Biochemist: The target is a bacterial HTH merR-type domain-containing protein: MEKMYYSIGEVAQILGESTSLVRFWSTTFSDFIKPVRNKKGNRLFTAEDLATYKTIHHLVKERGLTLEGTKKRLKDNKEGEDRTVDIIASLNSIKSQLAEIKDMMG

The starting binder is a nanobody, numbered sequentially along its chain: QVQLQESGGGLVQPGGSLRLSCAASGSILSIADVGWYRQAPGKQREPVAISLSDGSLWYAEPVKGRFTISRDNAQNKVYLQMNSLKPEDTAVYYCWLNNAATDEDSWGQGTQVTVSS

The two are predicted to dock like this:
């Protein structure tokens, strides 16, 4: 079961990496990793952030991508997700229009 | 809050060398992650050379074998030796430091490096 927030140390343990690496990636991939800060100023990561870390870890360590290549892959995937959301919104709009036509016929 | 000041930038011909220096306030380099990022016009800031507090070094592929990061913890300075410079190395170079104890990032103001004939 995923926690609401993860510390740097928890992310590092989950990835099997150092806290230094987690901090470096938080800075390098700041367009995709959006931690909040607690009262003491420590970074806390959401489950979405953790999923992003796992994706980065896979691309870099297992697929051998550079950090720049990983950023491009993450950007391309986000654009694909946005297109999917647009398609779903269009389908829902069509569904609503069909429901209105059905009501008028009844 | 650690303050960082870069120096050593300038105009250099292709094939030339520069040595960037970054002075940090306080005596925290021994526990800090440090490095150099750069930003060319119209591009995102990108890491160039990183020295992590766990002893790890990382270099971007375009600079491997040409750039060397080093630290002087006693003088609280970080260096970037840049050899065999190319026009594509033209950018503003920023010193970066993360204080592992406070989890705070610090950035310098940047120093311009221009590689041109």
């Amino acid at each position: 079961m995923e926690k609401m927030y993860y510390s740097i140390g928890e992310v590092a343990q989950i990835l099997g990496e150092s806290t230094s690496l987690v901090r470096f990636w938080s800075t390098t991939f700041s367009d995709f990793i959006k931690p909040v800060r607690n009262k003491k100023g420590n970074r806390l990561f959401t489950a979405e952030d953790l999923a992003t870390y796992k994706t980065i870890h896979h691309l870099v360590k297992e697929r051998g991508l550079t950090l720049e290549g990983t950023k491009k892959r993450l950007k391309d995937n986000k654009e694909g997700e946005d297109r999917t959301v647009d398609i779903i919104a269009s389908l829902n709009s069509i569904k609503s229009q069909l429901a209105e036509i059905k009501d008028m016929m009844g | 809050q650690v303050q960082l000041q870069e120096s050593g930038g300038g105009l250099v011909q292709p094939g030339g060398s520069l040595r960037l220096s970054c002075a940090a306030s306080g005596s925290i380099l021994s526990i800090a992650d440090v490095g150099w990022y750069r930003q060319a016009p119209g591009k995102q800031r990108e890491p160039v050379a990183i020295s992590l507090s766990d002893g790890s070094l990382w270099y971007a592929e375009p600079v491997k074998g040409r750039f060397t990061i080093s630290r002087d913890n006693a003088q609280n300075k970080v260096y970037l030796q840049m050899n065999s410079l190319k026009p594509e190395d033209t950018a503003v170079y920023y010193c970066w430091l993360n204080n592992a104890a406070t989890d705070e990032d610090s950035w310098g103001q940047g120093t311009q490096v221009t590689v041109s004939s």

Where do they meet?

Structural biologist: The nanobody covers a helical face bearing the target's S20, R23, F24, T27 and T28, with L67 nearby, while CDR3 reaches the target's strand residues R37 and R43. All the structures and binding effects here come from prediction, not measurement. Each mutant is compared with the template, the best design so far.

Biochemist: In CDR3, N98 hydrogen-bonds to the target's R23 and rests against it. Is N98D beneficial?

Structural biologist: No, it is predicted to be inconsequential, so the template stands. D98 still leans on R23 and forms a salt bridge with the target's R43. That may only offset two lost hydrogen bonds, its own to R23 and binder D105's to target T27.

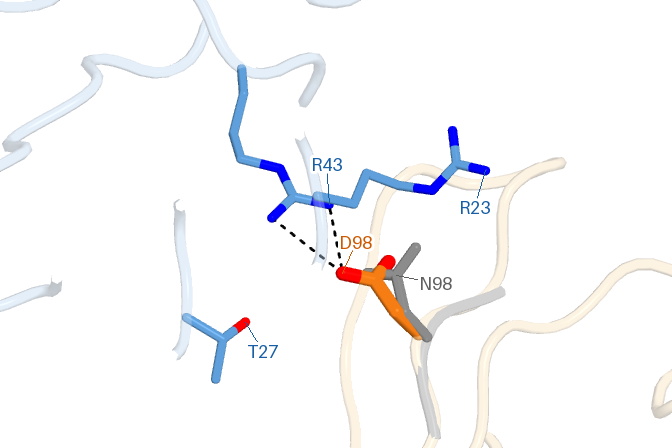
N98D beside target R23, T27 and R43, with the old side chain gray, the new one orange and target residues blue. Throughout, dashed lines are the polar contacts of just the one model drawn; the text goes by what most predictions agree on, which may be fewer bonds.

Biochemist: W58, in CDR2, lies against the target's F24 and L67. How would you characterise W58Y?

Structural biologist: Favourable: predicted binding improves, and this becomes the template. Y58 touches the same two residues, so the contacts don't explain the gain; perhaps the smaller ring fits more comfortably.

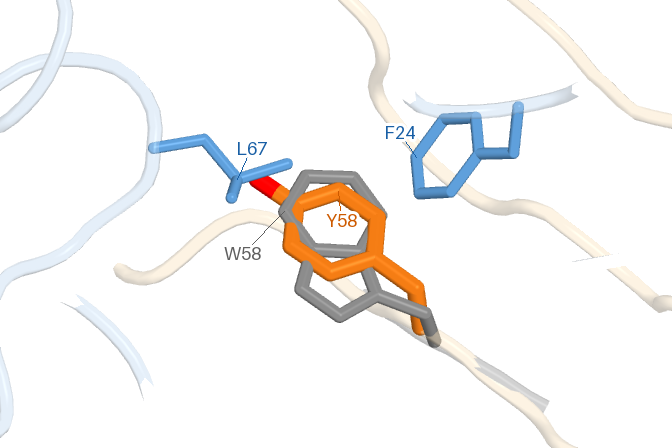
W58Y with target F24 and L67.

Biochemist: If that tyrosine on the target's F24 and L67 becomes leucine, Y58L, which way does binding move?

Structural biologist: Sharply downward, most likely, so Y58 stays. The mutant has no reliable predicted pose. Leucine is hydrophobic too, but may lack the reach and flat face this patch needs.

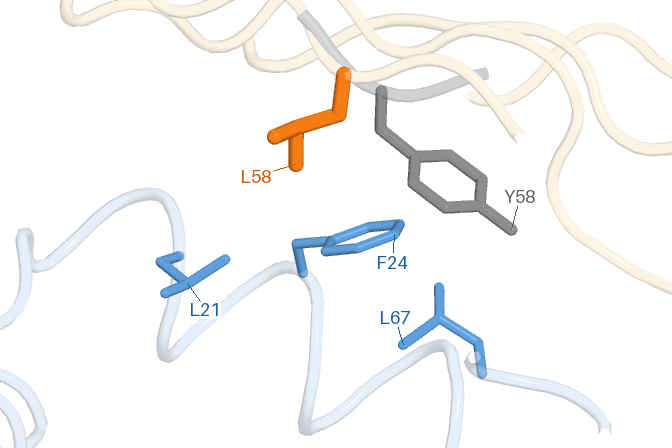
Y58L with target L21, F24 and L67.

Biochemist: Back at N98, hydrogen-bonded to the target's R23, how does binding shift with N98E?

Structural biologist: It shifts downward in the prediction, and N98 stays. Like aspartate, E98 touches R23 and pairs with the target's R43, while binder D105 loses its bond to target T27. Binder D103 also gains contact with target N42. Glutamate's extra length may be awkward here.

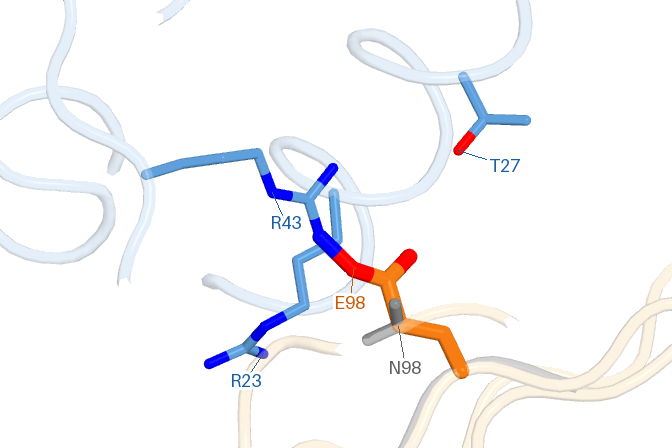
N98E with target R23, T27 and R43.

Biochemist: In CDR1, D33 touches and hydrogen-bonds to the target's S20 and makes a salt bridge with its R23. Does D33Q help?

Structural biologist: No, it makes little predicted difference and isn't kept. Q33 still touches S20, now bonding to its backbone, but the salt bridge is gone. That suggests the charge here contributes little.

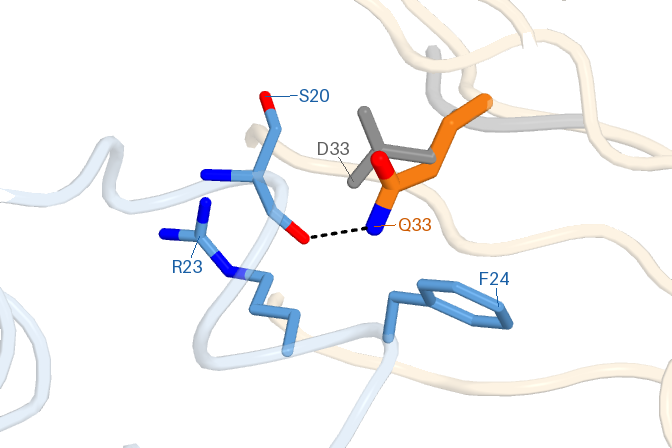
D33Q with target S20, R23 and F24.

Biochemist: With Y58 in the template, N98 still bonds to the target's R23. What is the effect of N98D now?

Structural biologist: Favourable: modelled binding improves, and D98 joins the template. As before, it touches R23 and pairs with the target's R43, and binder D105 loses its bond to target T27. This time D105 gains a salt bridge with target R37, and binder D103 touches target N42. A short acid plausibly suits these arginines, though why the benefit appears only alongside Y58 is unclear.

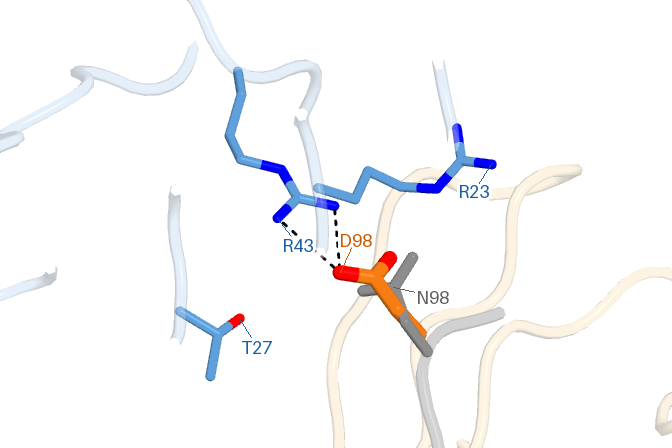
N98D with target R23, T27 and R43.

Biochemist: Suppose D33, with its hydrogen bond to the target's S20 and salt bridge to R23, becomes proline. Where does D33P take binding?

Structural biologist: Upward, most likely, giving a new template. P33 nestles against the target's S20, R23 and F24, and binder D98 picks up a salt bridge with R23. In CDR2, L52 reaches target L21 and S53 adds a backbone hydrogen bond to S20. The binder's D54 loses its bond to target S18, and D105 its bridge to R37. I infer that a compact, rigid, nonpolar ring suits this spot and lets its neighbours settle.

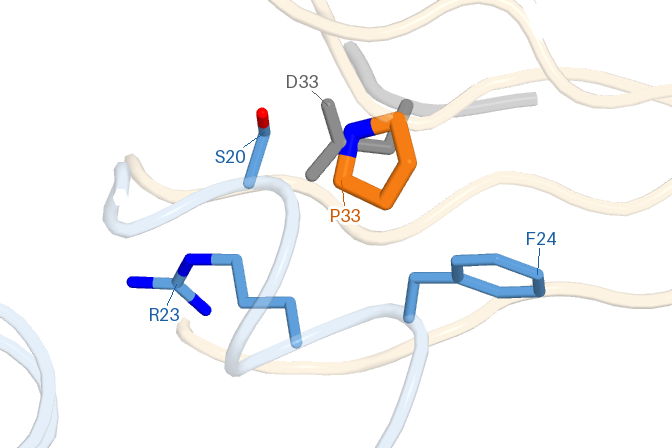
D33P with target S20, R23 and F24.

Biochemist: I50, in CDR2, sits against the target's F24. Does binding shift with I50Y?

Structural biologist: It is predicted to drop steeply, so I50 remains. No trustworthy pose emerges. Tyrosine is probably too bulky where several binder side chains already surround F24.

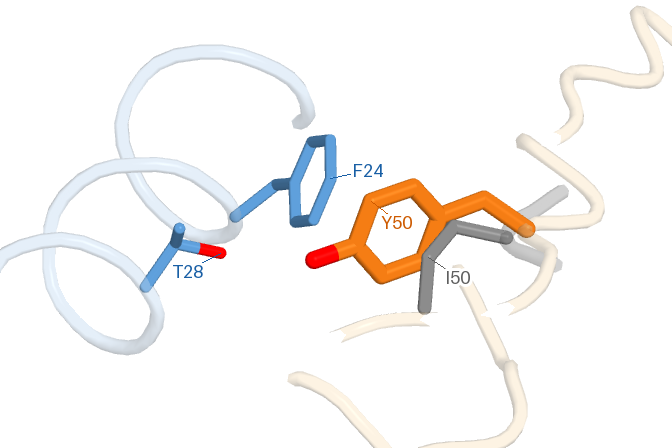
I50Y laid onto the earlier design's pose, with target F24 and T28.

Biochemist: D105, in CDR3, now only grazes the target's T27. Can D105Y be considered beneficial?

Structural biologist: No, the computed effect is negligible, and the template is unchanged. Y105 merely brushes the target's R37 and R43. Binder E104 gains a salt bridge with R37 and Y37 a contact with target F24, while D103 loses a backbone bond to R43. Position 105 seems peripheral.

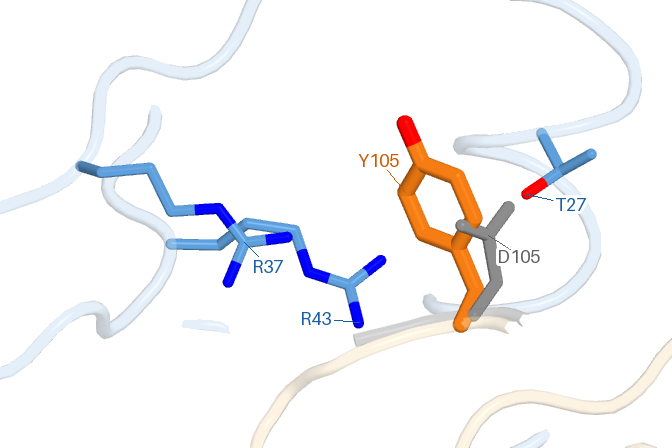
D105Y with target T27, R37 and R43.

Biochemist: Y58 still rests on the target's F24 and L67. How would you describe restoring tryptophan, Y58W?

Structural biologist: Unfavourable: predicted binding suffers, and tyrosine stays. W58 touches the same pair, while binder Q44 loses its hydrogen bond to target D31 and binder D105 regains one to target T27. The larger ring may nudge the nanobody's seating, but the preference for tyrosine holds in both backgrounds.

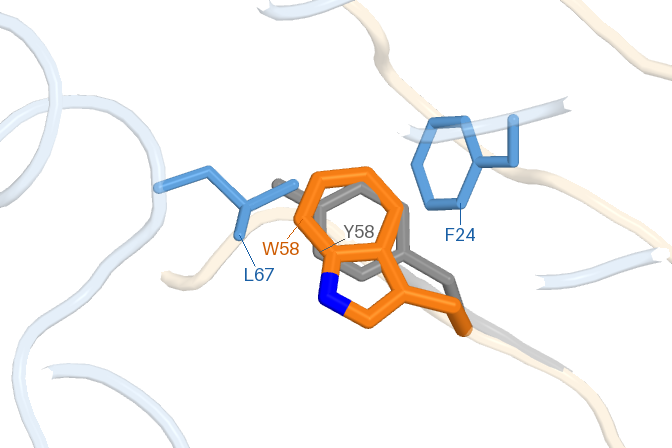
Y58W with target F24 and L67.

Biochemist: In CDR3, D103 forms salt bridges with the target's R23 and R43, makes backbone hydrogen bonds with R37 and R43, and touches N42. Which way would D103S move binding?

Structural biologist: Far downward, most likely, so it is dropped. S103 retains only the backbone bond to R37. Binder P33 also loses target F24, although D105 gains contact with T27. Serine, short and neutral, presumably cannot hold the two arginines.

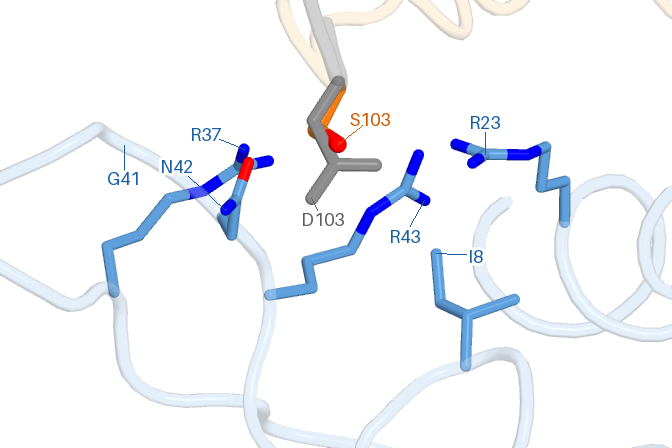
D103S with target R23, R37, N42 and R43.

Biochemist: D98 leans on the target's R23 and pairs with both R23 and R43. How does binding shift on reverting it, D98N?

Structural biologist: It shifts downward in the model, so D98 stays. N98 hydrogen-bonds to both arginines in place of the salt bridges. Among other adjustments, binder P33 loses target F24 and D103 gains a bridge to target R37. With similar shapes, charge is the likely difference in this template.

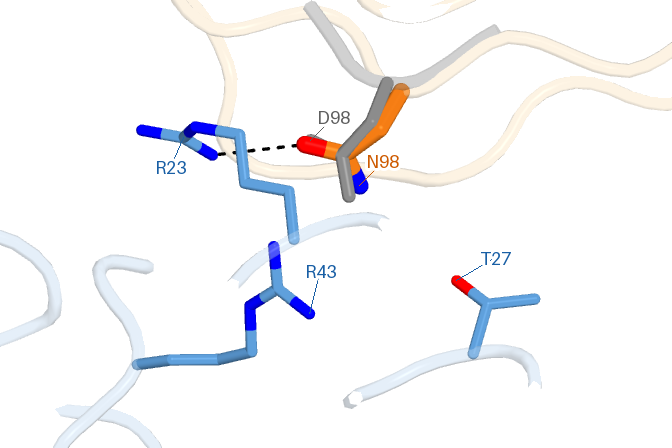
D98N with target R23, T27 and R43.

Biochemist: Is D103N beneficial, at the aspartate bridging the target's R23 and R43?

Structural biologist: No, it is predicted to be severely detrimental and isn't kept. N103 hydrogen-bonds to the target's R23 and N42 and keeps the backbone bond to R37, but both salt bridges vanish, and binder P33 loses target F24. Aspartate's shape without its charge appears insufficient.

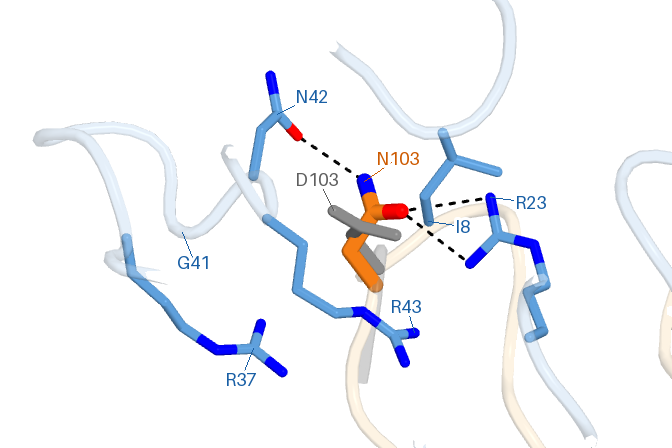
D103N with target R23, R37, N42 and R43.

Biochemist: And how would you characterise D103E, at that same link to the target's R23 and R43?

Structural biologist: Unfavourable: computed binding suffers, though less than with serine or asparagine, and D103 remains. E103 keeps both salt bridges and most other contacts, losing one backbone bond to R43. Charge seems to matter most, with length deciding the finer fit.

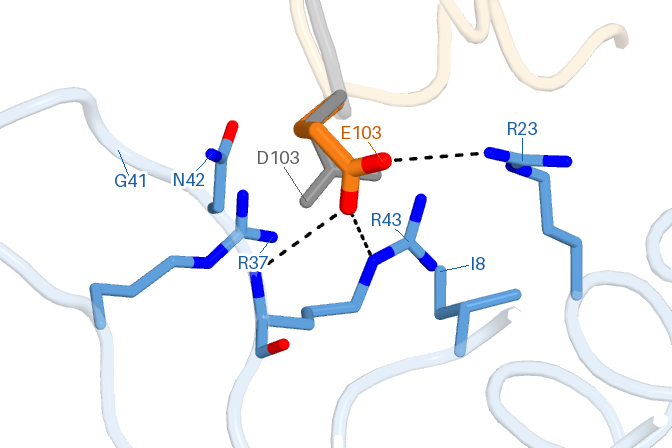
D103E with target R23, R37, N42 and R43.

Biochemist: With P33 and D98 present, Y58 still covers the target's F24 and L67. Where would Y58L send binding now?

Structural biologist: Steeply downward, most likely, and Y58 is retained. Again the complex cannot be modelled with confidence. The gains elsewhere apparently don't compensate for losing the aromatic ring.

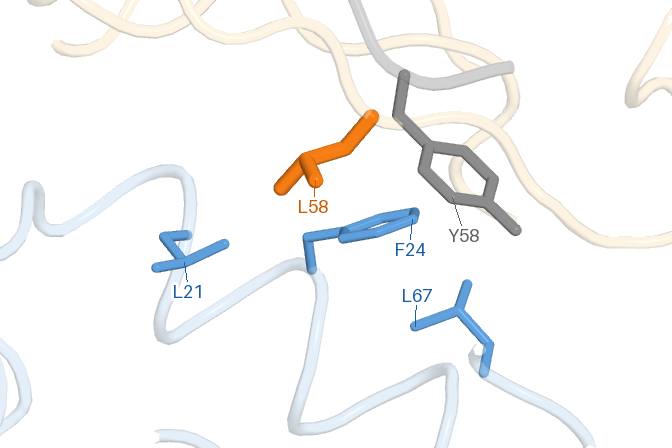
Y58L with target L21, F24 and L67.

Biochemist: A100, in CDR3, makes only glancing contact with the target's R23. Does A100Q shift binding?

Structural biologist: It isn't predicted to, so alanine stays. Q100 just skims the target's T19 and R23, probably too far out on the rim to matter.

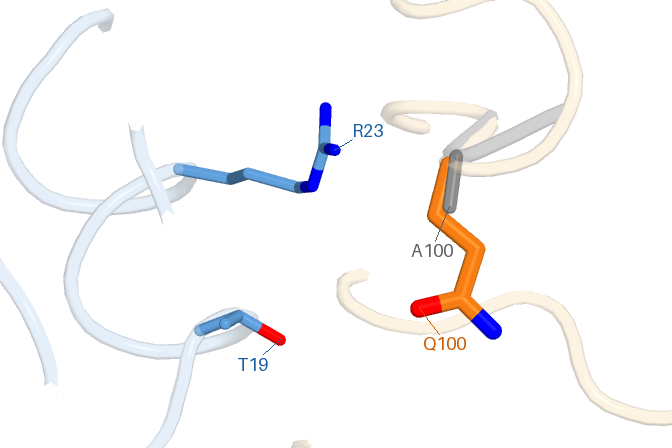
A100Q with target T19 and R23.

Biochemist: P33 fits against the target's S20, R23 and F24. Is P33N a beneficial substitution?

Structural biologist: No, it is predicted to be detrimental, and proline stays. N33 touches only S20, bonding to its backbone. The binder's L52 and S53 lose contacts with S20, while D54 engages target S18 and S20. Like aspartate and glutamine, asparagine misses F24, which may be why proline does better.

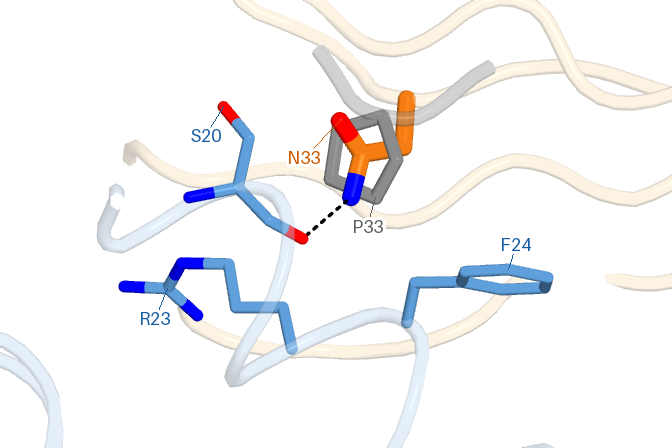
P33N with target S20, R23 and F24.

Biochemist: Which design is best overall?

Structural biologist: The one carrying D33P, W58Y and N98D, with a confidently modelled interface and far better predicted binding than the start: QVQLQESGGGLVQPGGSLRLSCAASGSILSIAPVGWYRQAPGKQREPVAISLSDGSLYYAEPVKGRFTISRDNAQNKVYLQMNSLKPEDTAVYYCWLDNAATDEDSWGQGTQVTVSS

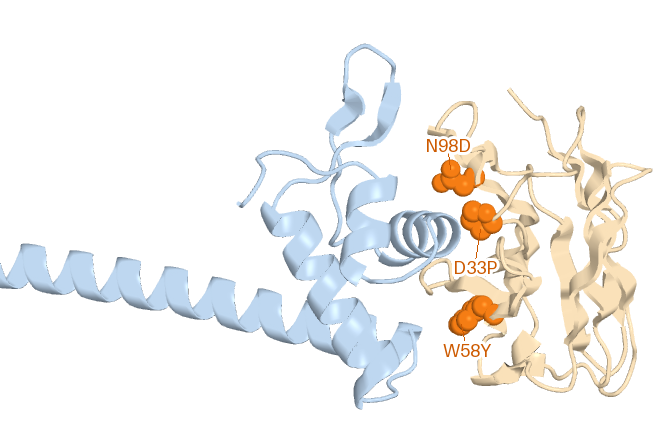
The final complex, with the target pale blue, the binder pale orange and side chains that differ from the start as orange spheres.

Biochemist: So what does this target want from a binder?

Structural biologist: The predictions favour a close nonpolar fit around the target's F24: proline at binder position 33, isoleucine rather than tyrosine at 50, and an aromatic ring at 58, with tyrosine ahead of tryptophan. For the target's R23 and R43, they favour short acids, aspartate at binder position 103 above all and, in the later templates, at 98. The binder's L52, Y37, P47, W96 and W107 also line the helical face, but are untested, while the substitutions at 100 and 105 change little. Avoid leucine at 58, extra bulk at 50, polar replacements for P33, and lengthening or neutralising either aspartate.